# Side-chain swaps in a minibinder against a barstar family protein

The target is a barstar family protein from Streptomyces noursei.

Target sequence: MKEPWGQVKPWLYLASPGSVGRVRDLLPLSGLTFAAWMNGETMGDSDAVFEHFWHGFQLPEYFGWNFPALSDCLRDLRWLSADQYVLFIEKADQILRDEVEARSDFFGSLLRAGEKWGRLRGREDVERVKFLVVLECDEREVQGMREIITNVVDSAC

Starting minibinder: MKEEEIFKNFKFRDISAEELEELIKKAYHTTEFMVDDHVFIVIRPTPDDDSDIYLAYVPLGDGDNIKLYVAEDEDDAREIIELFLEEIQ

Computed backbone of the complex, before any changes:
Amino acid sequence: MKEPWGQVKPWLYLASPGSVGRVRDLLPLSGLTFAAWMNGETMGDSDAVFEHFWHGFQLPEYFGWNFPALSDCLRDLRWLSADQYVLFIEKADQILRDEVEARSDFFGSLLRAGEKWGRLRGREDVERVKFLVVLECDEREVQGMREIITNVVDSAC
Amino acid sequence: MKEEEIFKNFKFRDISAEELEELIKKAYHTTEFMVDDHVFIVIRPTPDDDSDIYLAYVPLGDGDNIKLYVAEDEDDAREIIELFLEEIQ
Repeated sequence: MKEPWGQVKPWLYLASPGSVGRVRDLLPLSGLTFAAWMNGETMGDSDAVFEHFWHGFQLPEYFGWNFPALSDCLRDLRWLSADQYVLFIEKADQILRDEVEARSDFFGSLLRAGEKWGRLRGREDVERVKFLVVLECDEREVQGMREIITNVVDSAC
Repeated sequence: MKEEEIFKNFKFRDISAEELEELIKKAYHTTEFMVDDHVFIVIRPTPDDDSDIYLAYVPLGDGDNIKLYVAEDEDDAREIIELFLEEIQ
């Protein structure tokens, strides 16, 4: 059986428009869920990305406004106590379009966070998705986004 | 029943689904807290420090009972959500 279209990791999905309803289908039926909804159209450079996460995840005062600091915060999240966390970004192909050289750092930060939370899923009592990322873009952009993310994944290993 | 006391104490107002959709559509970003059929949507209209913050309560399957509170900031909204979550335990 093939993987669902758009799944890159058990916690990372590439989706076409209209996928918001499907997010709930990917989550456990119980427990507190925190979800942040962002728009890549207004995340064109690193400062804008950090501003969105600063507000969206209510990052702590010690946030350093760089990609390693973002990764550290997303791997922690204790100030937003919840049973599962969701990051949904629409128009994700537009993230860092004015600073494309930073894309690998950004997606690398997401991967390091998702892999940390994914290792916790290996325990019998933590089978549900703990951290979920959905990157939504027009269908014609999905393959290009998959290639970008796959290159980042391959470079990280 | 105790949920209704929270809505009264913080003076939540009824709003339509259409009004909520417009707030979300125009928002800089939104976040959600959800458990069971209870959804809270925290809406930041602009990135400005002095932006209004809207906290909407959205009972799934009951679009006629959407409530809205104007919070001072996201922390204020989260405190109200935490009070609600304590009451449904």

All structures and effects on binding described here were predicted by a computer model, not measured.

## Candidate 1: V35S

Swapping the binder's Val35 for serine had a strongly negative predicted effect. Valine, on the binder's first strand, had rested against Leu32 in a target loop, whereas serine only grazed that residue and neighbouring Gly31. A small polar side chain is probably a poor partner for a greasy leucine. The starting design remained the running best.

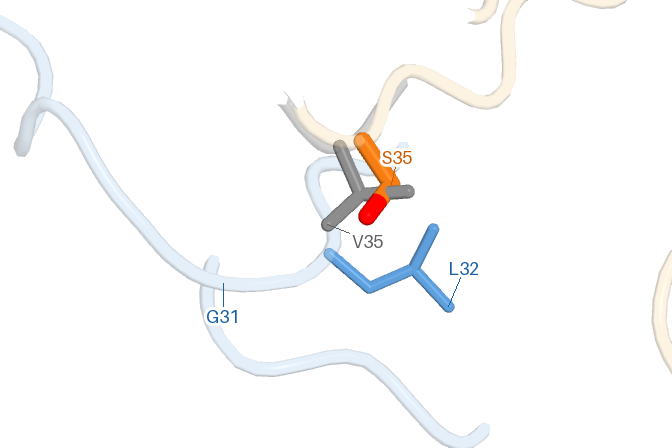
V35S beside the target's Gly31 and Leu32, with the old side chain in gray, the new one in orange and target residues in blue. Here and below, any dashes link polar atoms that lie close in one sampled model; the discussion ignores those that don't recur across predictions.

## Candidate 2: P47L

P47L, in a binder loop, ranked lower than the running best. Proline and leucine both only brushed the target's Glu51 and His55, while the binder's His29 traded contact with target His55 for Met38 and His52. Losing proline's rigidity may have disturbed the local fit, though the contacts give no clear cause.

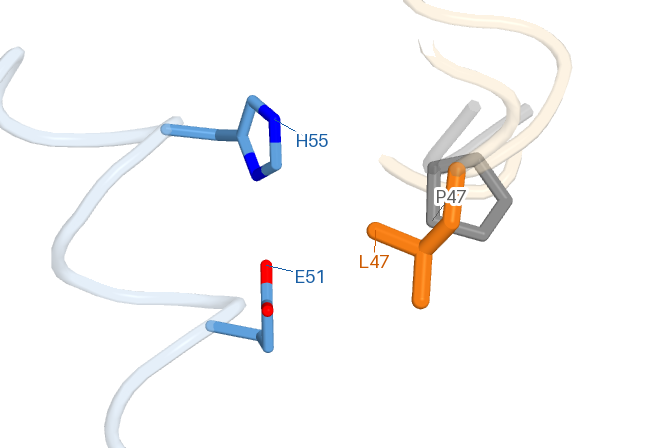
P47L with the target's Glu51 and His55.

## Candidate 3: H29Y + R78N

Together, H29Y and R78N ranked far lower. On the first strand, Tyr29 kept histidine's contacts with the target's His55 and Gly56 and added a hydrogen bond to the His55 backbone. On the third helix, Asn78 hydrogen-bonded to target Gln58, as arginine had. The binder's Phe33 also reached target Leu32, but its Arg44 lost a hydrogen bond to His55. That loss may have mattered, although the drop could not be assigned to either swap.

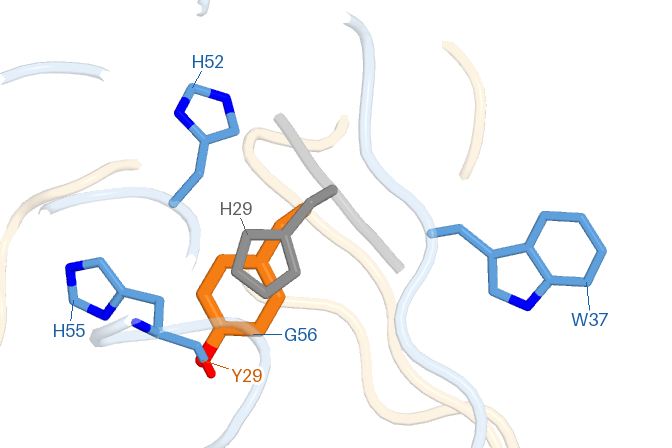
H29Y among the target's Trp37, His52, His55 and Gly56.

## Candidate 4: F33G

The predicted effect of F33G was strongly negative. The binder's Phe33, on the first strand, had lain against the target's Phe34, and with glycine there the complex could not be modelled with confidence. Glycine removes the aromatic ring and makes a strand more flexible, and either change could have undermined the interface.

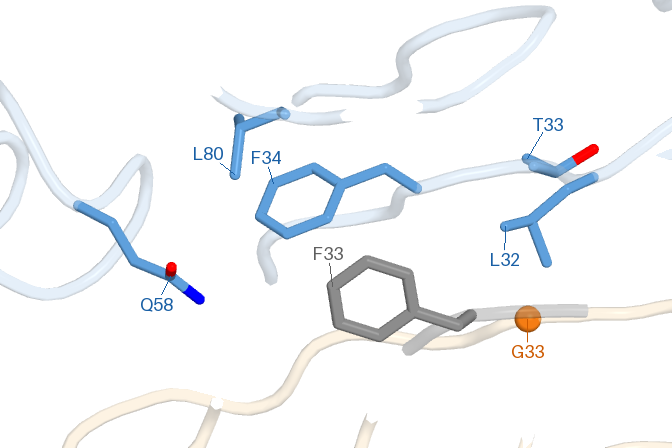
F33G near the target's Leu32, Thr33, Phe34, Gln58 and Leu80.

## Candidate 5: E32P + E74L

Combining E32P with E74L sent the design far down the ranking and left no reliable bound arrangement. The binder's Glu32 had formed a salt bridge with target Arg24, touched Trp37 and hydrogen-bonded backbone to backbone with Ala35. Glu74, on the third helix, had leaned on target Gln58. Proline lacks the backbone NH used in strand pairing, which makes it the natural suspect, but it was not tested alone.

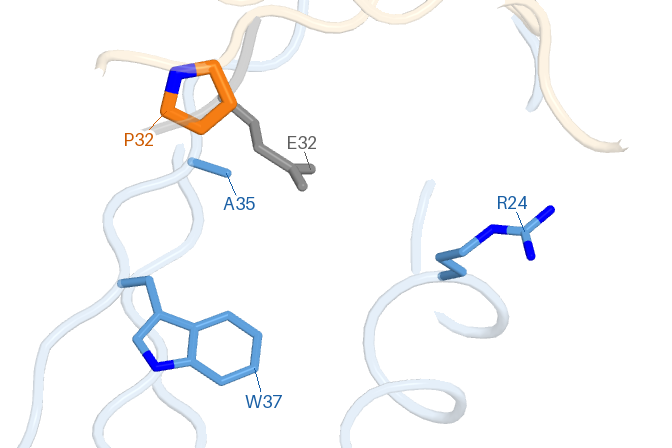
E32P with the target's Arg24, Ala35 and Trp37.

## Candidate 6: D36F

D36F ranked much lower than the running best. Asp36, in the loop after the binder's first strand, had no consistent contact with the target, yet the phenylalanine version could not be placed confidently. Lost contacts therefore did not explain the result. Aspartate often stabilizes turns, so it may have been helping the binder hold its shape.

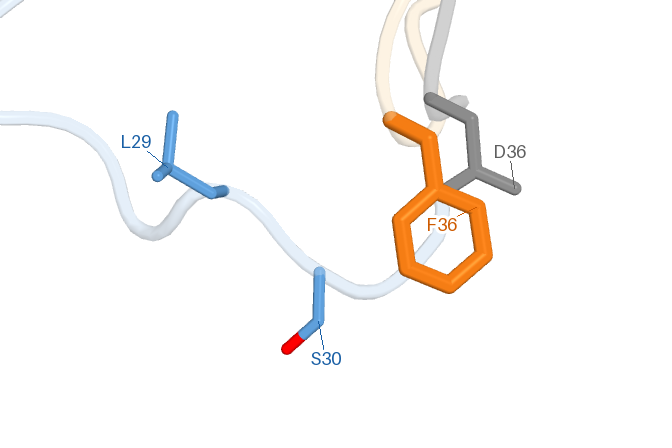
D36F near the target's Leu29 and Ser30.

## Candidate 7: F33W

With F33W, the predicted effect was positive. Phenylalanine had contacted the target's Phe34, and tryptophan kept that contact while extending to Leu32 and Leu80. The larger ring system seemed to cover this hydrophobic patch more fully. Hydrogen bonds also appeared from the binder's Glu32 to target Trp37, and from its Arg78 to the backbone of target Trp79. This candidate became the running best, and Trp33 was carried forward.

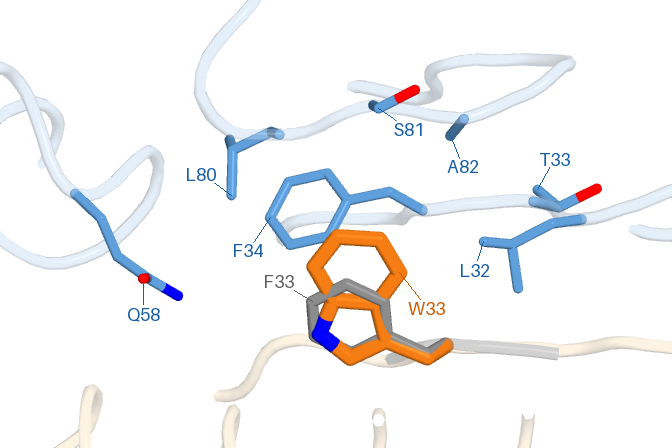
F33W and its target surroundings, including Leu32, Phe34 and Leu80.

## Candidate 8: H29Y + D52K

Adding H29Y and D52K to the Trp33 design lowered its rank. Where histidine had touched the target's His55, Tyr29 touched both His55 and Gly56 and hydrogen-bonded to the His55 backbone. The binder's Glu32 regained its salt bridge to target Arg24. Binder position 52, in a loop, had no lasting target contact as either aspartate or lysine. These contacts did not account for the decline, though both candidates carrying Tyr29 had now fallen behind.

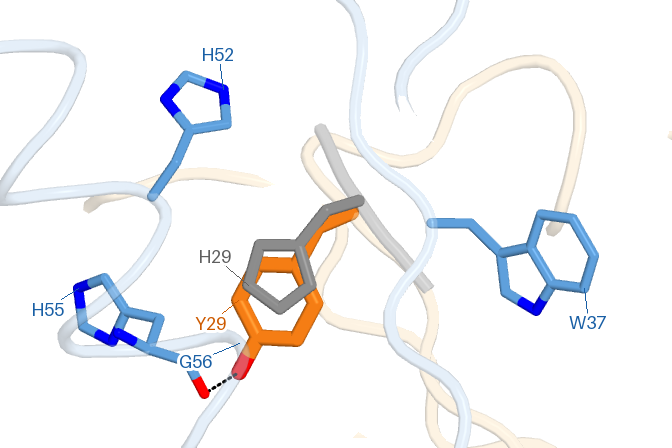
H29Y beside the target's Trp37, His52, His55 and Gly56.

## Candidate 9: H29N + T30V

The pair H29N and T30V ranked higher. Asn29 stayed against the target's His55 and added a hydrogen bond to the backbone of His52. Val30 preserved threonine's backbone pairing with target Trp37 and also made close contact with that residue, as might be expected of a nonpolar side chain beside an aromatic one. The binder's Tyr28 gained contact with His55 too. Either swap, or both, could have supplied the benefit, and both joined Trp33 in the new running best.

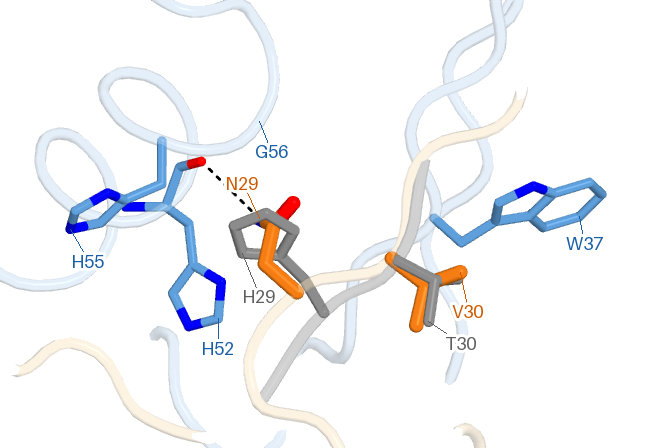
H29N and T30V with the target's Trp37, His52, His55 and Gly56.

## Candidate 10: E74M

E74M left the ranking essentially unchanged. Methionine lay against the target's Gln58 just as glutamate had, suggesting that this contact did not need a negative charge. The binder's Arg78 gained a hydrogen bond to Gln58, while its Tyr28 and Asn29 lost theirs to the backbone of target His52. The running best kept Glu74.

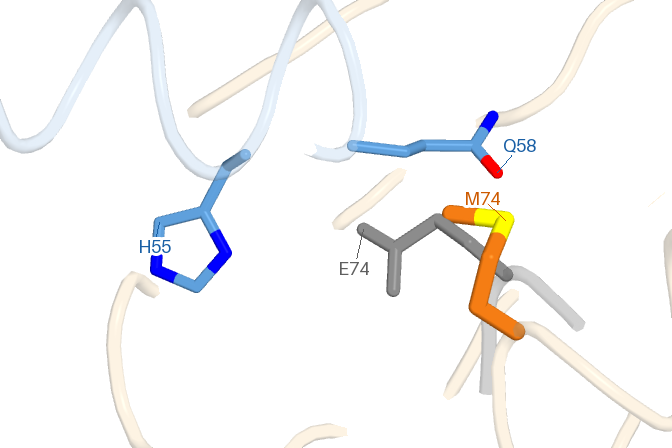
E74M near the target's His55 and Gln58.

## Candidate 11: N29Y

On its own, N29Y had a large negative predicted effect. Tyrosine still touched the target's His55 but lost asparagine's hydrogen bond to the His52 backbone. The binder's Tyr28 also lost its bond to that backbone, and the backbone of Pro47 lost its bond to His55. This time tyrosine was isolated as the cause. Its bulk may have displaced neighbouring binder residues from the target helix, which would fit the earlier Tyr29 candidates too.

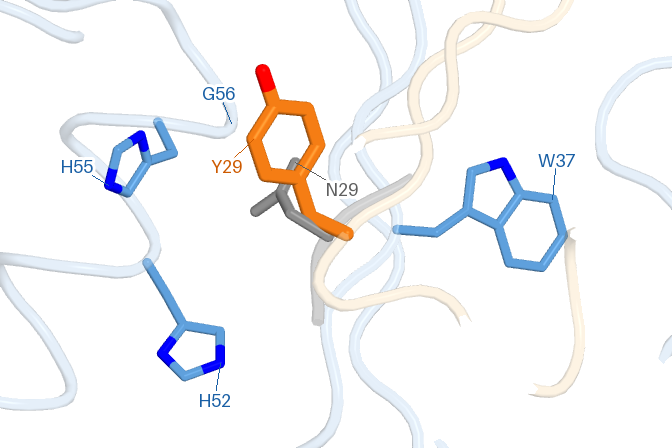
N29Y among the target's Trp37, His52, His55 and Gly56.

## Candidate 12: Y28W

The Y28W candidate ranked about level with the running best. Tyr28, on the first strand, had lain against the target's His52 and His55 and hydrogen-bonded to the His52 backbone. Tryptophan touched both histidines, made its own hydrogen bond to His52 and spread onto Thr42 and Glu51. However, the binder's Asn29 slipped off His55 and its Glu32 no longer packed against target Trp37. Gains and losses may have cancelled, and Tyr28 stayed.

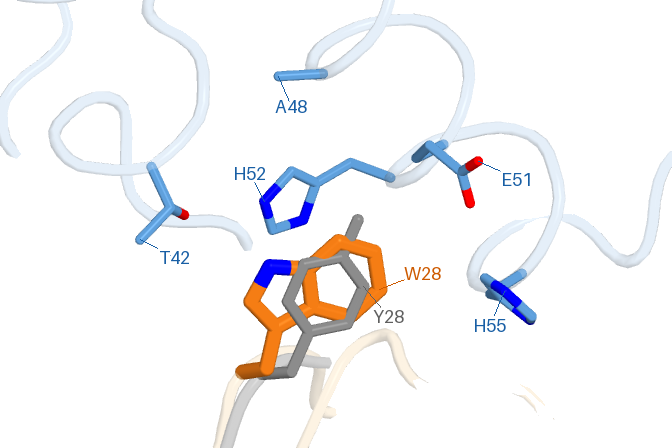
Y28W with the target's Thr42, Ala48, Glu51, His52 and His55.

## Candidate 13: V30M + P47E

V30M and P47E together had a roughly neutral predicted effect. Met30 matched valine's backbone pairing and close contact with the target's Trp37. Glu47 lost proline's backbone hydrogen bond to target His55 and only skimmed it and Glu51. The binder's Asn29 gained a hydrogen bond to target His52, Tyr28 lost its bond to that residue's backbone, and both came away from His55. The rearrangement seemed tolerable, but neither swap was kept.

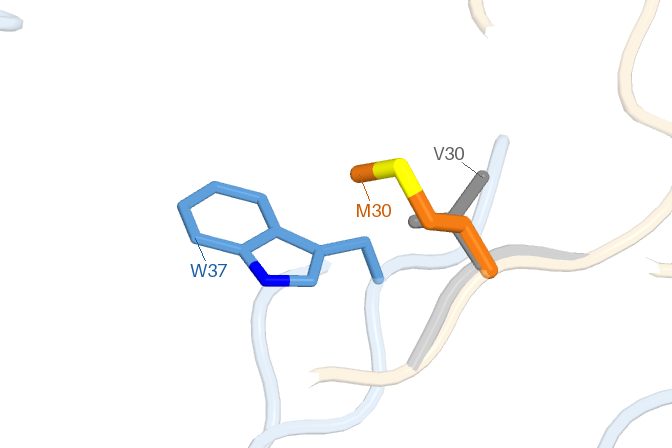
V30M next to the target's Trp37.

## Candidate 14: Y28K

Y28K came out lower in the ranking. Lysine formed a salt bridge with the target's Glu51 but gave up tyrosine's contacts with His52 and His55. The binder's Asn29 and Arg44 also lost their hydrogen bonds to the His52 backbone and to His55, respectively. An ion pair on the surface competes with water, and this one apparently could not replace a ring lying against the histidines.

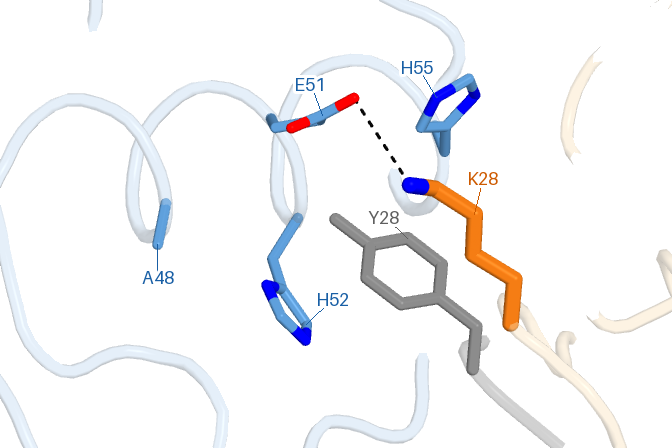
Y28K with the target's Ala48, Glu51, His52 and His55.

## Candidate 15: L60Q + E74K

For L60Q with E74K, the predicted effect was negative. Leu60, in a binder loop, had only glanced off the target's Arg24, while Glu74 had rested on Gln58. Neither replacement kept a stable target contact. The binder's Tyr28 and Asn29 lost their hydrogen bonds to the backbone of target His52, but that had also happened with the neutral E74M. Losing the Gln58 contact may have contributed, though the swaps' effects could not be separated.

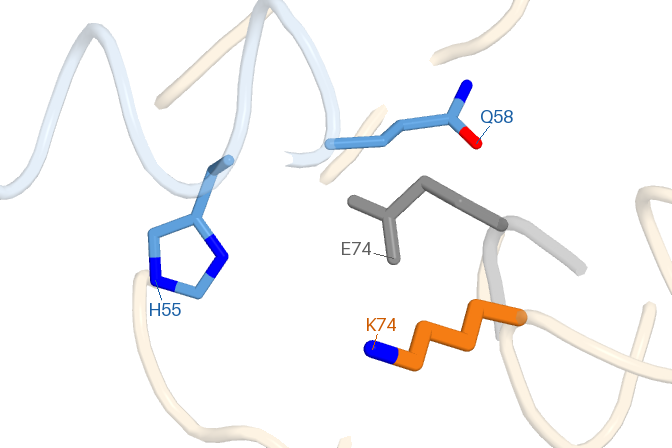
E74K near the target's His55 and Gln58.

## Candidate 16: E32L + L85T

E32L plus L85T ranked below the running best. The binder's Leu32 kept the backbone pairing with target Ala35 and nestled against it, but lost glutamate's hydrogen bond and packing with Trp37. On the third helix, Thr85 no longer held leucine's contact with the target's Leu32. The binder's Arg78 also lost its bond to the backbone of target Trp79. Each swap removed a plausibly useful interaction, so either could have been responsible.

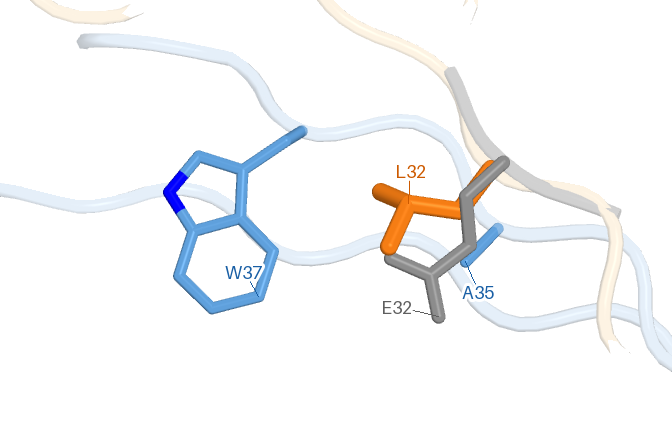
E32L with the target's Ala35 and Trp37.

## Candidate 17: Y28H + M34V

Introducing Y28H and M34V made little difference to the rank. His28 kept a ring against the target's His52, but exchanged tyrosine's His55 contact and bond to the His52 backbone for packing and a hydrogen bond with Glu51. Val34, on the first strand, retained backbone pairing with target Thr33 without methionine's close packing. The binder's Asn29, Arg44 and Pro47 also lost interactions with His55. The contacts did not explain why these losses cost so little, and the running best stood.

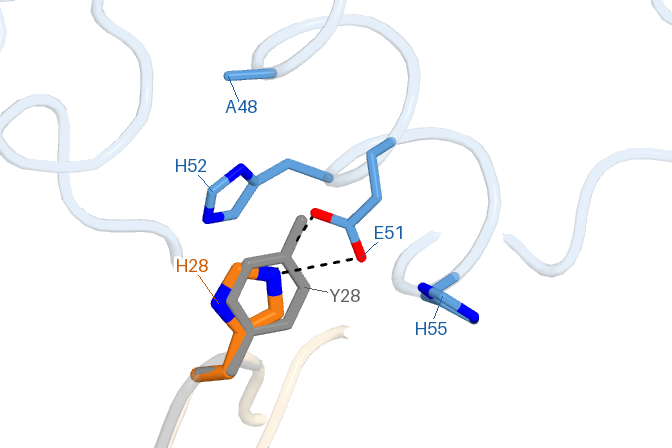
Y28H among the target's Ala48, Glu51, His52 and His55.

## Candidate 18: W33V

Replacing the binder's Trp33 with valine had a negative predicted effect. Valine still reached the target's Leu32, but no longer Phe34 or Leu80. The binder's Asn29 lost contact with target His55, and its Arg78 lost the hydrogen bond to the backbone of target Trp79. Although valine is hydrophobic and well suited to strands, it was probably too small to span this patch.

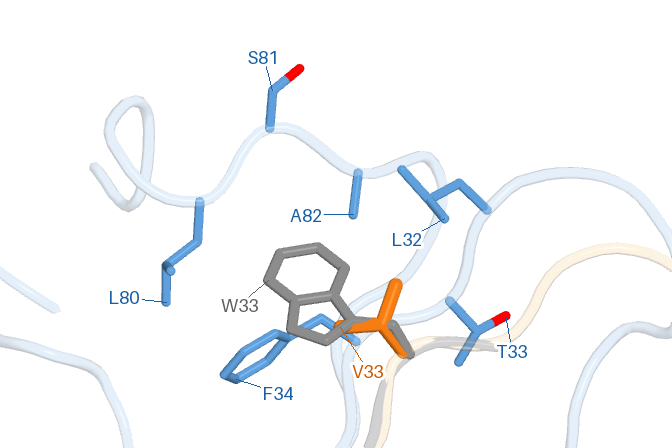
W33V and its target surroundings, including Leu32, Phe34 and Leu80.

## The resulting design

The best design overall was candidate 9, carrying H29N + T30V + F33W. It ranked far higher than the starting design, and its interface was predicted with confidence.

Final sequence: MKEEEIFKNFKFRDISAEELEELIKKAYNVTEWMVDDHVFIVIRPTPDDDSDIYLAYVPLGDGDNIKLYVAEDEDDAREIIELFLEEIQ

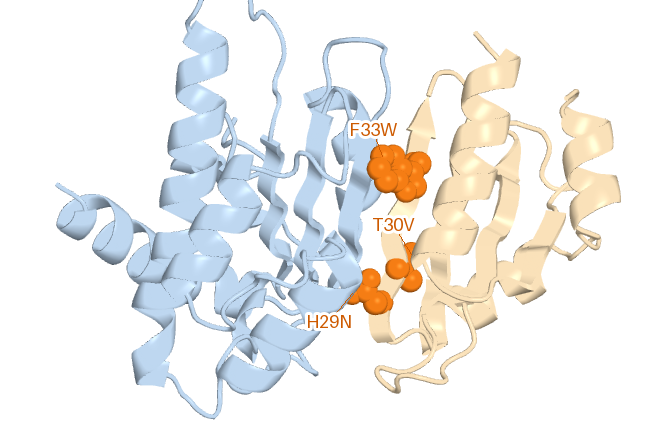
The whole final complex, with the target in pale blue, the binder in pale orange and side chains that differ from the start as orange spheres.

## What this target wants from a binder

The predictions favored an interface built on strand pairing, with the backbones of binder positions 30, 32 and 34 hydrogen-bonded to the target's Trp37, Ala35 and Thr33. Between them, the binder's Thr31 contacted target Phe34, Ala36 and Gly56, though it was never varied. Proline is probably best kept out of this stretch.

The clearest preferences were hydrophobic. Binder position 33 favored a large aromatic side chain, with tryptophan spanning the target's Leu32, Phe34 and Leu80 and outranking both phenylalanine and valine. Position 35 favored nonpolar valine over serine against target Leu32. Paired swaps gave weaker support for valine or methionine at binder position 30, glutamate at 32 and leucine at 85.

Along the target helix bearing His52 and His55, the predictions favored a ring at binder position 28, where tyrosine, tryptophan and, in a paired swap, histidine ranked similarly. Position 29 appeared to suit compact, polar asparagine. Opposite target Gln58, position 74 accepted glutamate or methionine.

The single swaps that the predictions argued against were lysine at binder position 28, tyrosine at 29, glycine or valine at 33, serine at 35, phenylalanine at 36 and leucine at 47. The last two warn that loop residues may matter even when they have little direct contact with the target.